# A minibinder against a Paniceae pentacotripeptide-repeat protein

The target was the pentacotripeptide-repeat region of PRORP domain-containing protein, from Paniceae.

Target sequence: MRQDNILPDLIAFNTLIHGYVKEENMDEAFNVFNIMEKEMKMGERGIEPDRYTYMSMINGHVAAGNSKEAFQLHDEMIHRGYAPDDKF

Starting binder sequence: SRRSSSRMNILIEWNNEGGKEAVKEFIEALEKELPDSDIYYLSDSDYNRVLISFEAKEKEVAKKLLDEHKDSIIKAAVEDDSLLLHPISVNN

In silico complex, binder last:
Amino acid sequence: MRQDNILPDLIAFNTLIHGYVKEENMDEAFNVFNIMEKEMKMGERGIEPDRYTYMSMINGHVAAGNSKEAFQLHDEMIHRGYAPDDKF
Amino acid sequence: SRRSSSRMNILIEWNNEGGKEAVKEFIEALEKELPDSDIYYLSDSDYNRVLISFEAKEKEVAKKLLDEHKDSIIKAAVEDDSLLLHPISVNN
């Protein structure tokens, strides 16, 4: 498929975030996350951060020792209804 | 695969010393059973809670240990009605 003006879909956004997190590039991971949130606010494509999105960002901040950011994202994840699986 | 090496997190909250001590014992058990694993502990001083991050391949050991300590933690919460457990599972 040719790609000149194709906007990322949910899988592409999550792949970019995961890749930046693995590279320990939390600044670029955050930039991609912000783009996803803008897509969510527009509501036109049905693209929004999902559970995988939040967990990727949280894991990146935990590995970097960014306590405040990790807990803030966890709280946001819960408030959006992505509650932990109590069947762990 | 690389997905089998992803991470899992456990969030534990408490509001008394009994719950705090039960969580400390659980953390010590994790360290004893998983000495070669990358385990991170992040404390939230604003909200008496800890986030414990570990490698997803250790999921079965962590589940076993949590189950073994759940009564201890629940006992502390029941006595003071104060300890909350919020396990976080990452399926990749």

All structures and effects described here were predicted by computation, and none was tested in the laboratory.

## The binder's sheet opposite target Val62 and Phe71

The starting binder served as the first template, receiving Leu42Gln, Asp44Asn and Ile88Met. On its second strand, Leu42 had rested against target Val62 and Gly65, and Asp44 against Phe71; the loop residue Ile88 had touched target Met55 and His74. The combination was predicted to be deleterious. No reliable binding arrangement emerged. A polar amide may have suited target Val62 less well than leucine did, but the mutations were not separated.

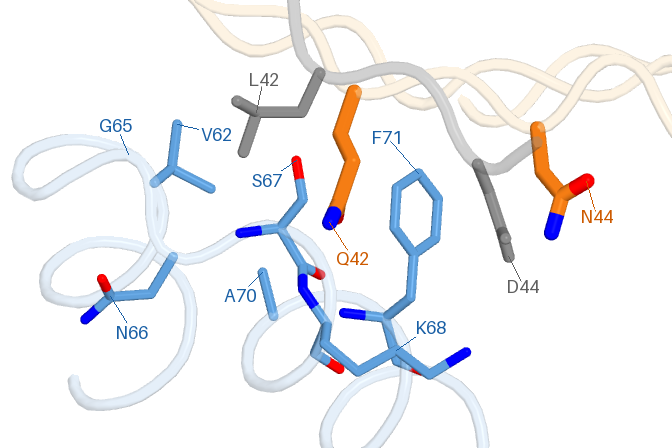
Leu42Gln and Asp44Asn overlaid on the template's pose near target Val62, Gly65 and Phe71, with old side chains gray, new ones orange and target residues blue. Here and below, any dashes link polar atoms that lie close in one sampled model; the discussion ignores those that don't recur across predictions.

The next design combined Arg49Leu, Ile88Gln and Ser89Trp. Arg49, on the third strand, had leaned on target Phe71 and formed a salt bridge with Asp75. In the loop, Ile88 had met target Met55 and His74, while Ser89 had grazed Arg51 and Asp85. The predicted effect was deleterious, and the binder's placement became uncertain. Losing the salt bridge was one plausible cause.

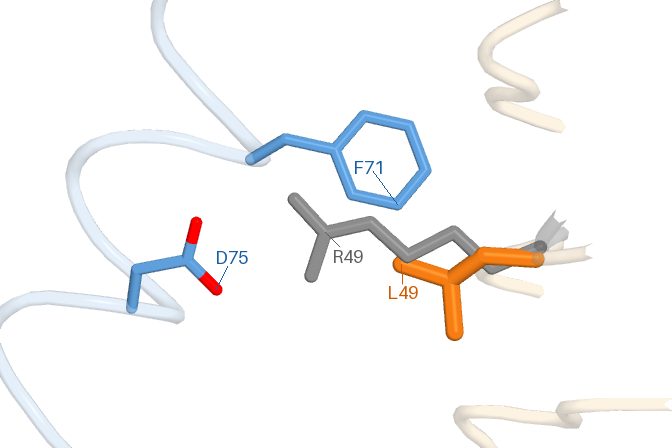
Arg49Leu overlaid on the template's pose, beside target Phe71 and Asp75.

Ser6Tyr, Val50Ala and Asp81Ala altered two loop residues with no consistent target partner and third-strand Val50, which had brushed target Phe71. Together they were predicted to be beneficial, and this design became the template. The binder shifted on the target, yet none of the new side chains gained a contact, so their contacts did not explain the improvement.

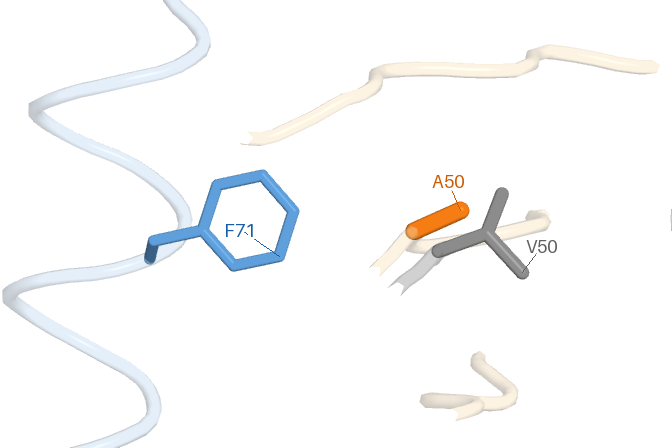
Val50Ala beside target Phe71.

Tyr40Trp, Leu42Glu and Asp44Asn all fell on the second strand. Tyr40 had covered target Val62 and Ala63, Leu42 had reached Val62, Gly65 and Ser67, and Asp44 had adjoined Phe71. This set was predicted to be strongly deleterious and gave no well-defined complex. A charge beside the nonpolar target Val62 may have been costly, as may the bulk of tryptophan.

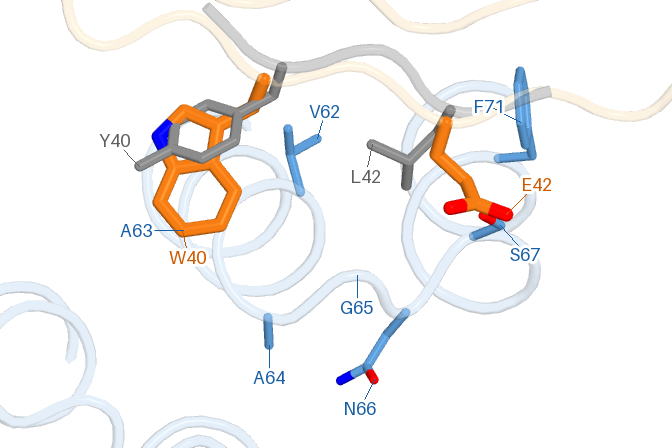
Leu42Glu and Tyr40Trp overlaid on the template's pose, near target Val62, Ala63, Gly65 and Ser67.

Another design carried Leu51Val, Asp67Tyr and Asn92Trp. Third-strand Leu51 had pressed against target Phe71, Asp67 in the second helix had skimmed target Phe88, and terminal Asn92 had lacked a regular partner. The mutations were predicted to be deleterious, leaving the binding mode unresolved. Valine's shorter reach toward the target ring was a possible contributor.

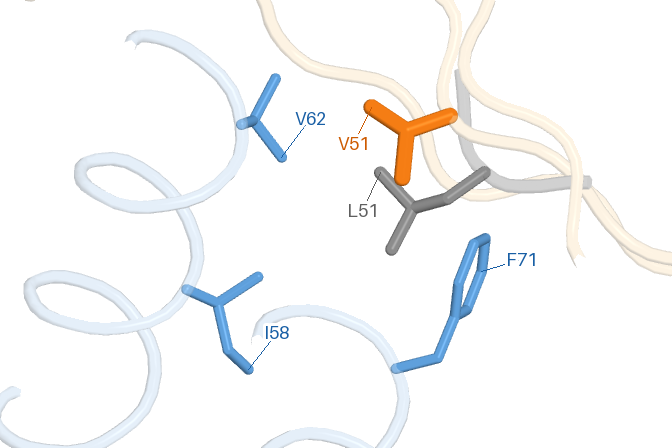
Leu51Val with target Ile58, Val62 and Phe71.

Asp44Trp came with the loop mutations Leu85Met and Asn92Thr. Of the original residues, only Asp44 had consistently touched the target, at Phe71. The prediction was strongly deleterious, and the binder could not be placed reliably. The large indole may have crowded that surface, although the loop mutations could also have mattered.

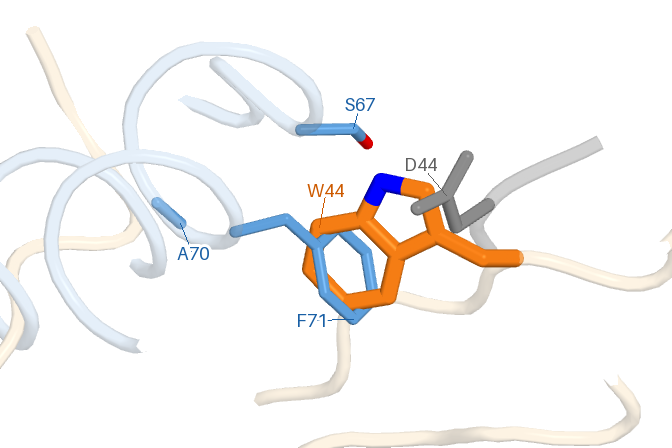
Asp44Trp overlaid on the template's pose, near target Ser67, Ala70 and Phe71.

Tyr40Phe removed just the hydroxyl from the ring lying on target Val62 and Ala63. It was predicted to be strongly deleterious, with no dependable complex remaining. This suggested that a polar group mattered at position 40, but the hydroxyl had shown no hydrogen bond to the target, and its role stayed unexplained.

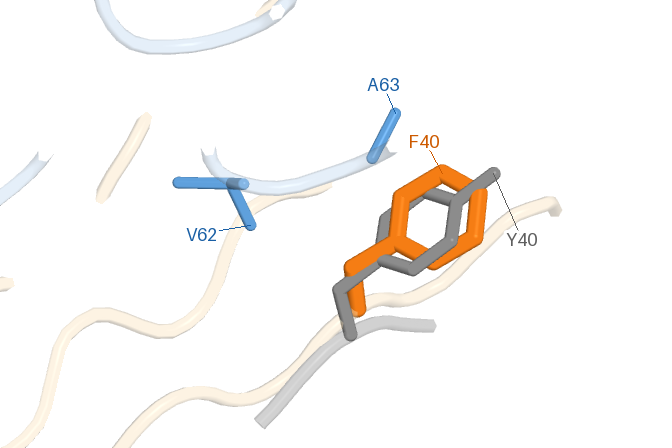
Tyr40Phe beside target Val62 and Ala63.

## The strands facing target Met55 to Asp75

Leu11Tyr replaced a first-strand residue that had contacted target Phe71 and His74. The mutation was predicted to be beneficial and entered the template. Tyrosine kept those partners while the binder repositioned: Leu51 gained contact with target Ile58 and Val62, and Ser53 formed a hydrogen bond to target Asn59. An aromatic side chain probably complemented the target's rings better, helping to seat the neighboring strand.

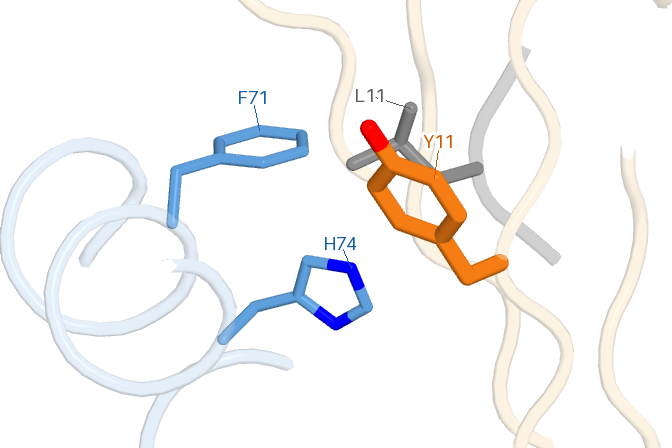
Leu11Tyr with target Phe71 and His74.

Glu79Leu exchanged a fourth-strand acid, which had lain against target Met55, for a hydrophobic residue. It was predicted to be neutral and was not kept. The binder moved, Leu79 found no lasting partner, and binder Asn9 lost contact with target Met55. Hydrophobicity alone apparently offered no advantage here.

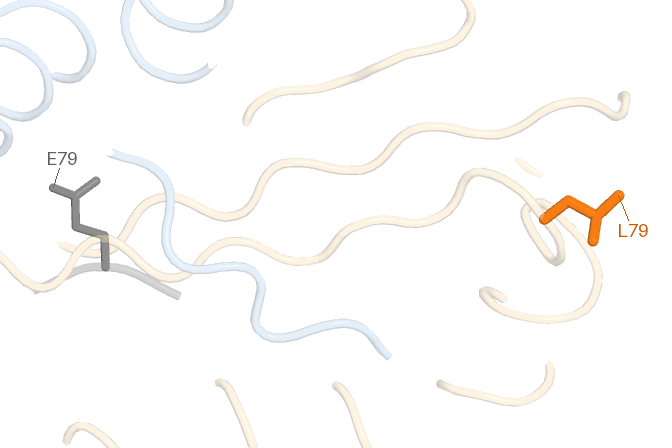
Glu79Leu, with the template overlaid on the new pose and no target residue near enough to draw.

Asn9Leu, Leu42Tyr and Asn91Gly were introduced together. First-strand Asn9 had touched target Met55 and Asn59, Leu42 had sat against Val62, Gly65 and Ser67, and loop residue Asn91 had made no persistent contact. The design was predicted to be strongly deleterious. In a shifted pose, Leu9 added target Ile58, Tyr42 hydrogen-bonded to the backbone of target Gly65, and Leu51 reached target His74. These gains did not account for the outcome. Excess bulk at position 42, or loss of the amide beside target Asn59, may have outweighed them.

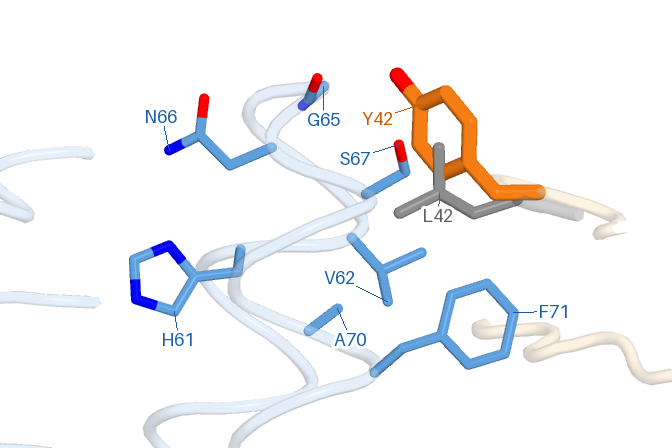
Leu42Tyr among target Val62, Gly65, Ser67 and Phe71.

Arg49Ala truncated the side chain that had lain along target Phe71 and paired with Asp75. On its own, it was predicted to be strongly deleterious, and the binder no longer had a well-defined position. Arginine likely served two purposes, offering a long stem to the ring and a positive tip to the carboxylate. Neither alanine nor the earlier leucine could supply both.

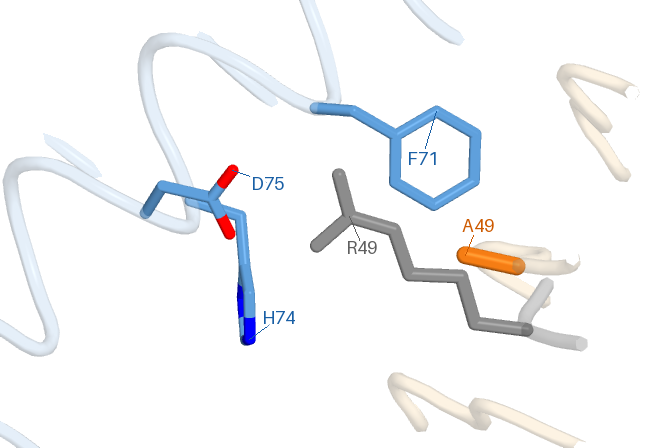
Arg49Ala overlaid on the template's pose, near target Phe71, His74 and Asp75.

Glu79Tyr revisited the glutamate next to target Met55. The effect was predicted to be beneficial, and the mutation was carried forward. Tyr79 nestled among target Met55, His74, Met77 and Pro84 and hydrogen-bonded to His74. As the pose adjusted, binder Leu51 also met His74, and binder Ala76 and Val78 made backbone-to-backbone hydrogen bonds with target Phe88 and Asp86, respectively. A ring with a polar tip seemed to fit this largely nonpolar site, aligning the fourth strand with the target's terminal strand.

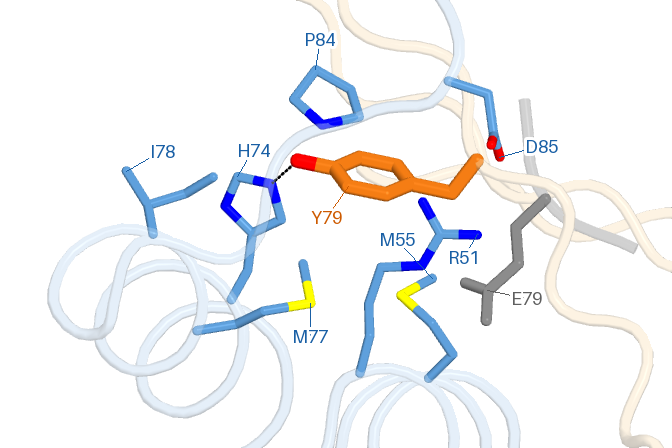
Glu79Tyr with target Met55, His74, Met77 and Pro84.

Leu42Val shortened the side chain facing target Val62, Gly65 and Ser67. It was predicted to be beneficial and joined the template. Valine retained these neighbors and added target Phe71, although binder Ala76 stopped packing against target Phe88 and binder Asp80 lost a backbone hydrogen bond to target Arg51. A compact nonpolar residue probably fitted best, consistent with the unfavorable designs containing glutamine, glutamate or tyrosine here.

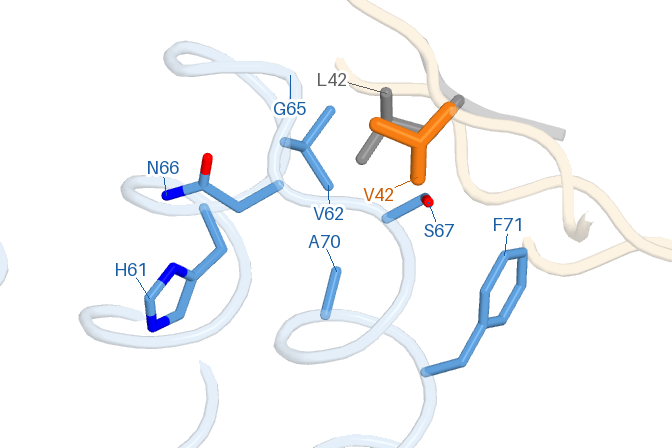
Leu42Val among target Val62, Gly65, Ser67 and Phe71.

## The fourth strand and the rim of the interface

Leu66Trp, Val78Lys and Leu84Ala affected a helix, a strand and a loop. Leu66 and Val78 had both touched target Phe88, and the Val78 backbone had paired with target Asp85 and Asp86. Leu84 had contacted target Tyr52, Met55, Ser56 and Asn59. The combination was predicted to be deleterious. Trp66 stayed against Phe88, but Lys78 and Ala84 disengaged as the binder shifted. Binder Ala76 lost its backbone bond to target Phe88, Ala77 left target Pro84, and Leu51 traded target His74 for Val62. Disrupted strand pairing and the missing leucine at position 84 were both plausible causes.

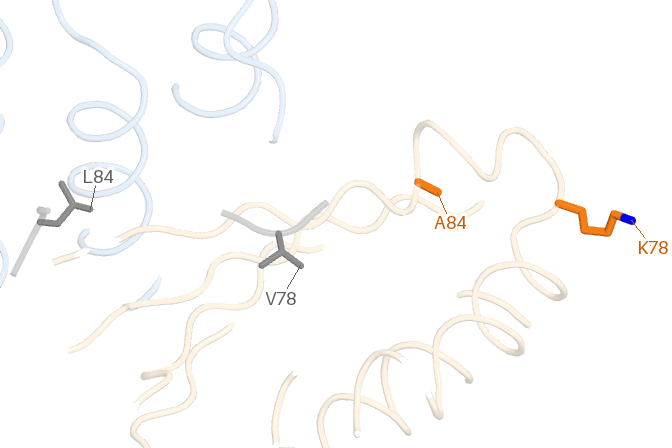
Leu84Ala and Val78Lys, with the template overlaid on the new pose and no target residue within drawing range.

The following design contained Tyr6Leu, Tyr40Asn and Ser43Ile. Loop residue Tyr6 had lacked a stable partner, Tyr40 had lain on target Val62 and Ala63, and second-strand Ser43 had lightly touched target Ser67 and Phe71. Predicted to be beneficial, this design became the template. Leu6 reached target Tyr52, Asn40 kept tyrosine's partners, and Ile43 only grazed target Ser67. Binder Arg2 settled against target Thr15 and His18, and Ser5 hydrogen-bonded to His18, while binder Asn9, Lys63 and Leu83 lost packing with target Met55, Phe88 and Tyr52, respectively. Engagement of the amino terminus may have helped, and asparagine, unlike phenylalanine, kept position 40 polar. No single mutation could be credited.

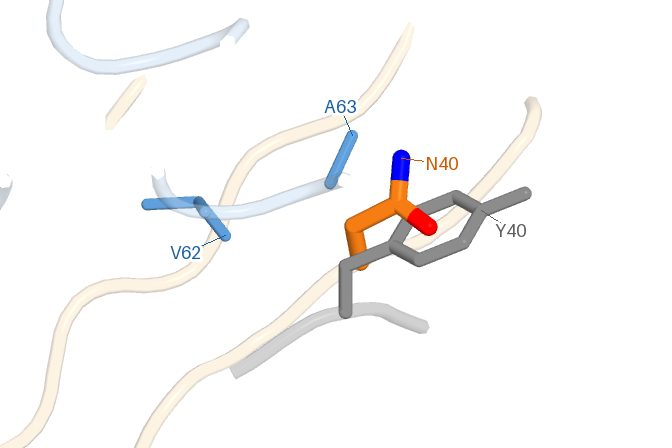
Tyr40Asn beside target Val62 and Ala63.

Tyr79Leu replaced the side chain that had contacted target Arg51, Met55, His74, Met77, Ala83 and Pro84 and hydrogen-bonded to His74. The mutation was predicted to be strongly deleterious. Leucine retained only Met55, Met77 and Pro84. Binder Ser53 gained target Val62, but Arg2 lost target Thr15 and His18, and Ser5 its bond to His18. Leucine apparently lacked the reach and polar tip to span the site, in keeping with its earlier failure to improve on glutamate.

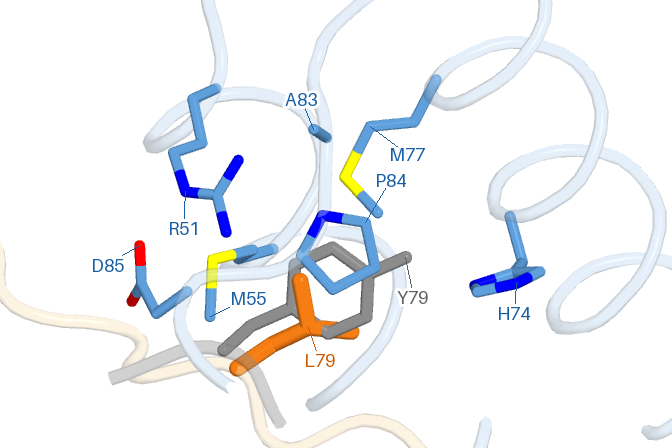
Tyr79Leu with target Arg51, Met55, His74, Met77 and Pro84.

Tyr79Gln put a flexible amide in place of the same ring, between target Met55, His74 and their neighbors. It was predicted to be deleterious, though less so than leucine. Gln79 touched target Met55, Met77 and Pro84 and hydrogen-bonded to Arg51 instead of His74. Binder Asn9, Ser53 and Lys63 gained packing, whereas Arg2 and Leu6 lost theirs. The new hydrogen bond may have partly compensated for the missing tyrosine.

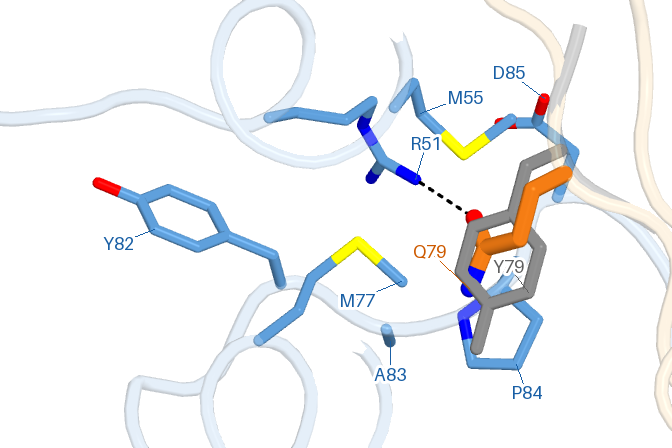
Tyr79Gln with target Arg51, Met55, Met77 and Pro84.

## The interface as a whole

The best design was the template produced by Tyr6Leu, Tyr40Asn and Ser43Ile. Relative to the start, it carried Ser6Leu, Leu11Tyr, Tyr40Asn, Leu42Val, Ser43Ile, Val50Ala, Glu79Tyr and Asp81Ala. Together these were predicted to be strongly beneficial, and the modelled interface was well defined.

Final binder sequence: SRRSSLRMNIYIEWNNEGGKEAVKEFIEALEKELPDSDINYVIDSDYNRALISFEAKEKEVAKKLLDEHKDSIIKAAVYDASLLLHPISVNN

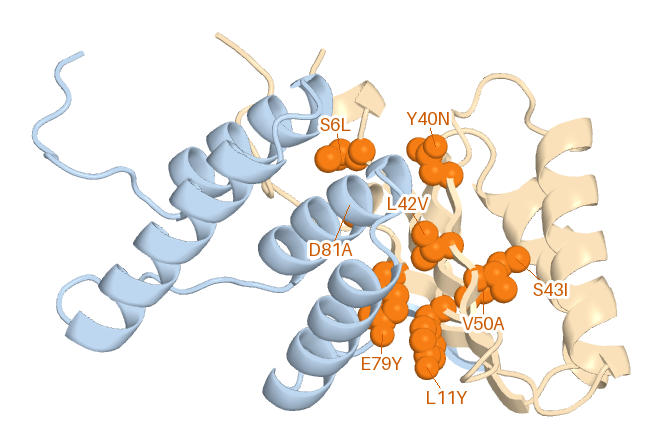
The whole final complex, with the target pale blue, the binder pale orange and side chains that differ from the start shown as orange spheres.

The predictions favored a binder sheet laid across the target's helices. The clearest preferences, each supported by a single mutation, were tyrosine at position 11 against target Phe71 and His74, compact valine at 42 beside target Val62, arginine at 49 spanning target Phe71 and Asp75, and tyrosine at 79 filling the site between target Met55, His74, Met77 and Pro84.

Less direct evidence favored leucine at 51 against target Phe71, a side chain with a polar group at 40, and hydrogen bonds from binder Asn9 and Ser53 to target Asn59. It also supported backbone pairing of binder residues 76 to 80 with target Asp85 to Phe88, and an amino terminus reaching target Thr15, His18 and Tyr52.

The predictions disfavored removing binder Arg49, placing phenylalanine at 40, or replacing Tyr79 with leucine or glutamine. Bulky or polar residues at 42, tryptophan at 44, and lysine at 78 with alanine at 84 also looked worth avoiding, although they appeared only alongside other mutations.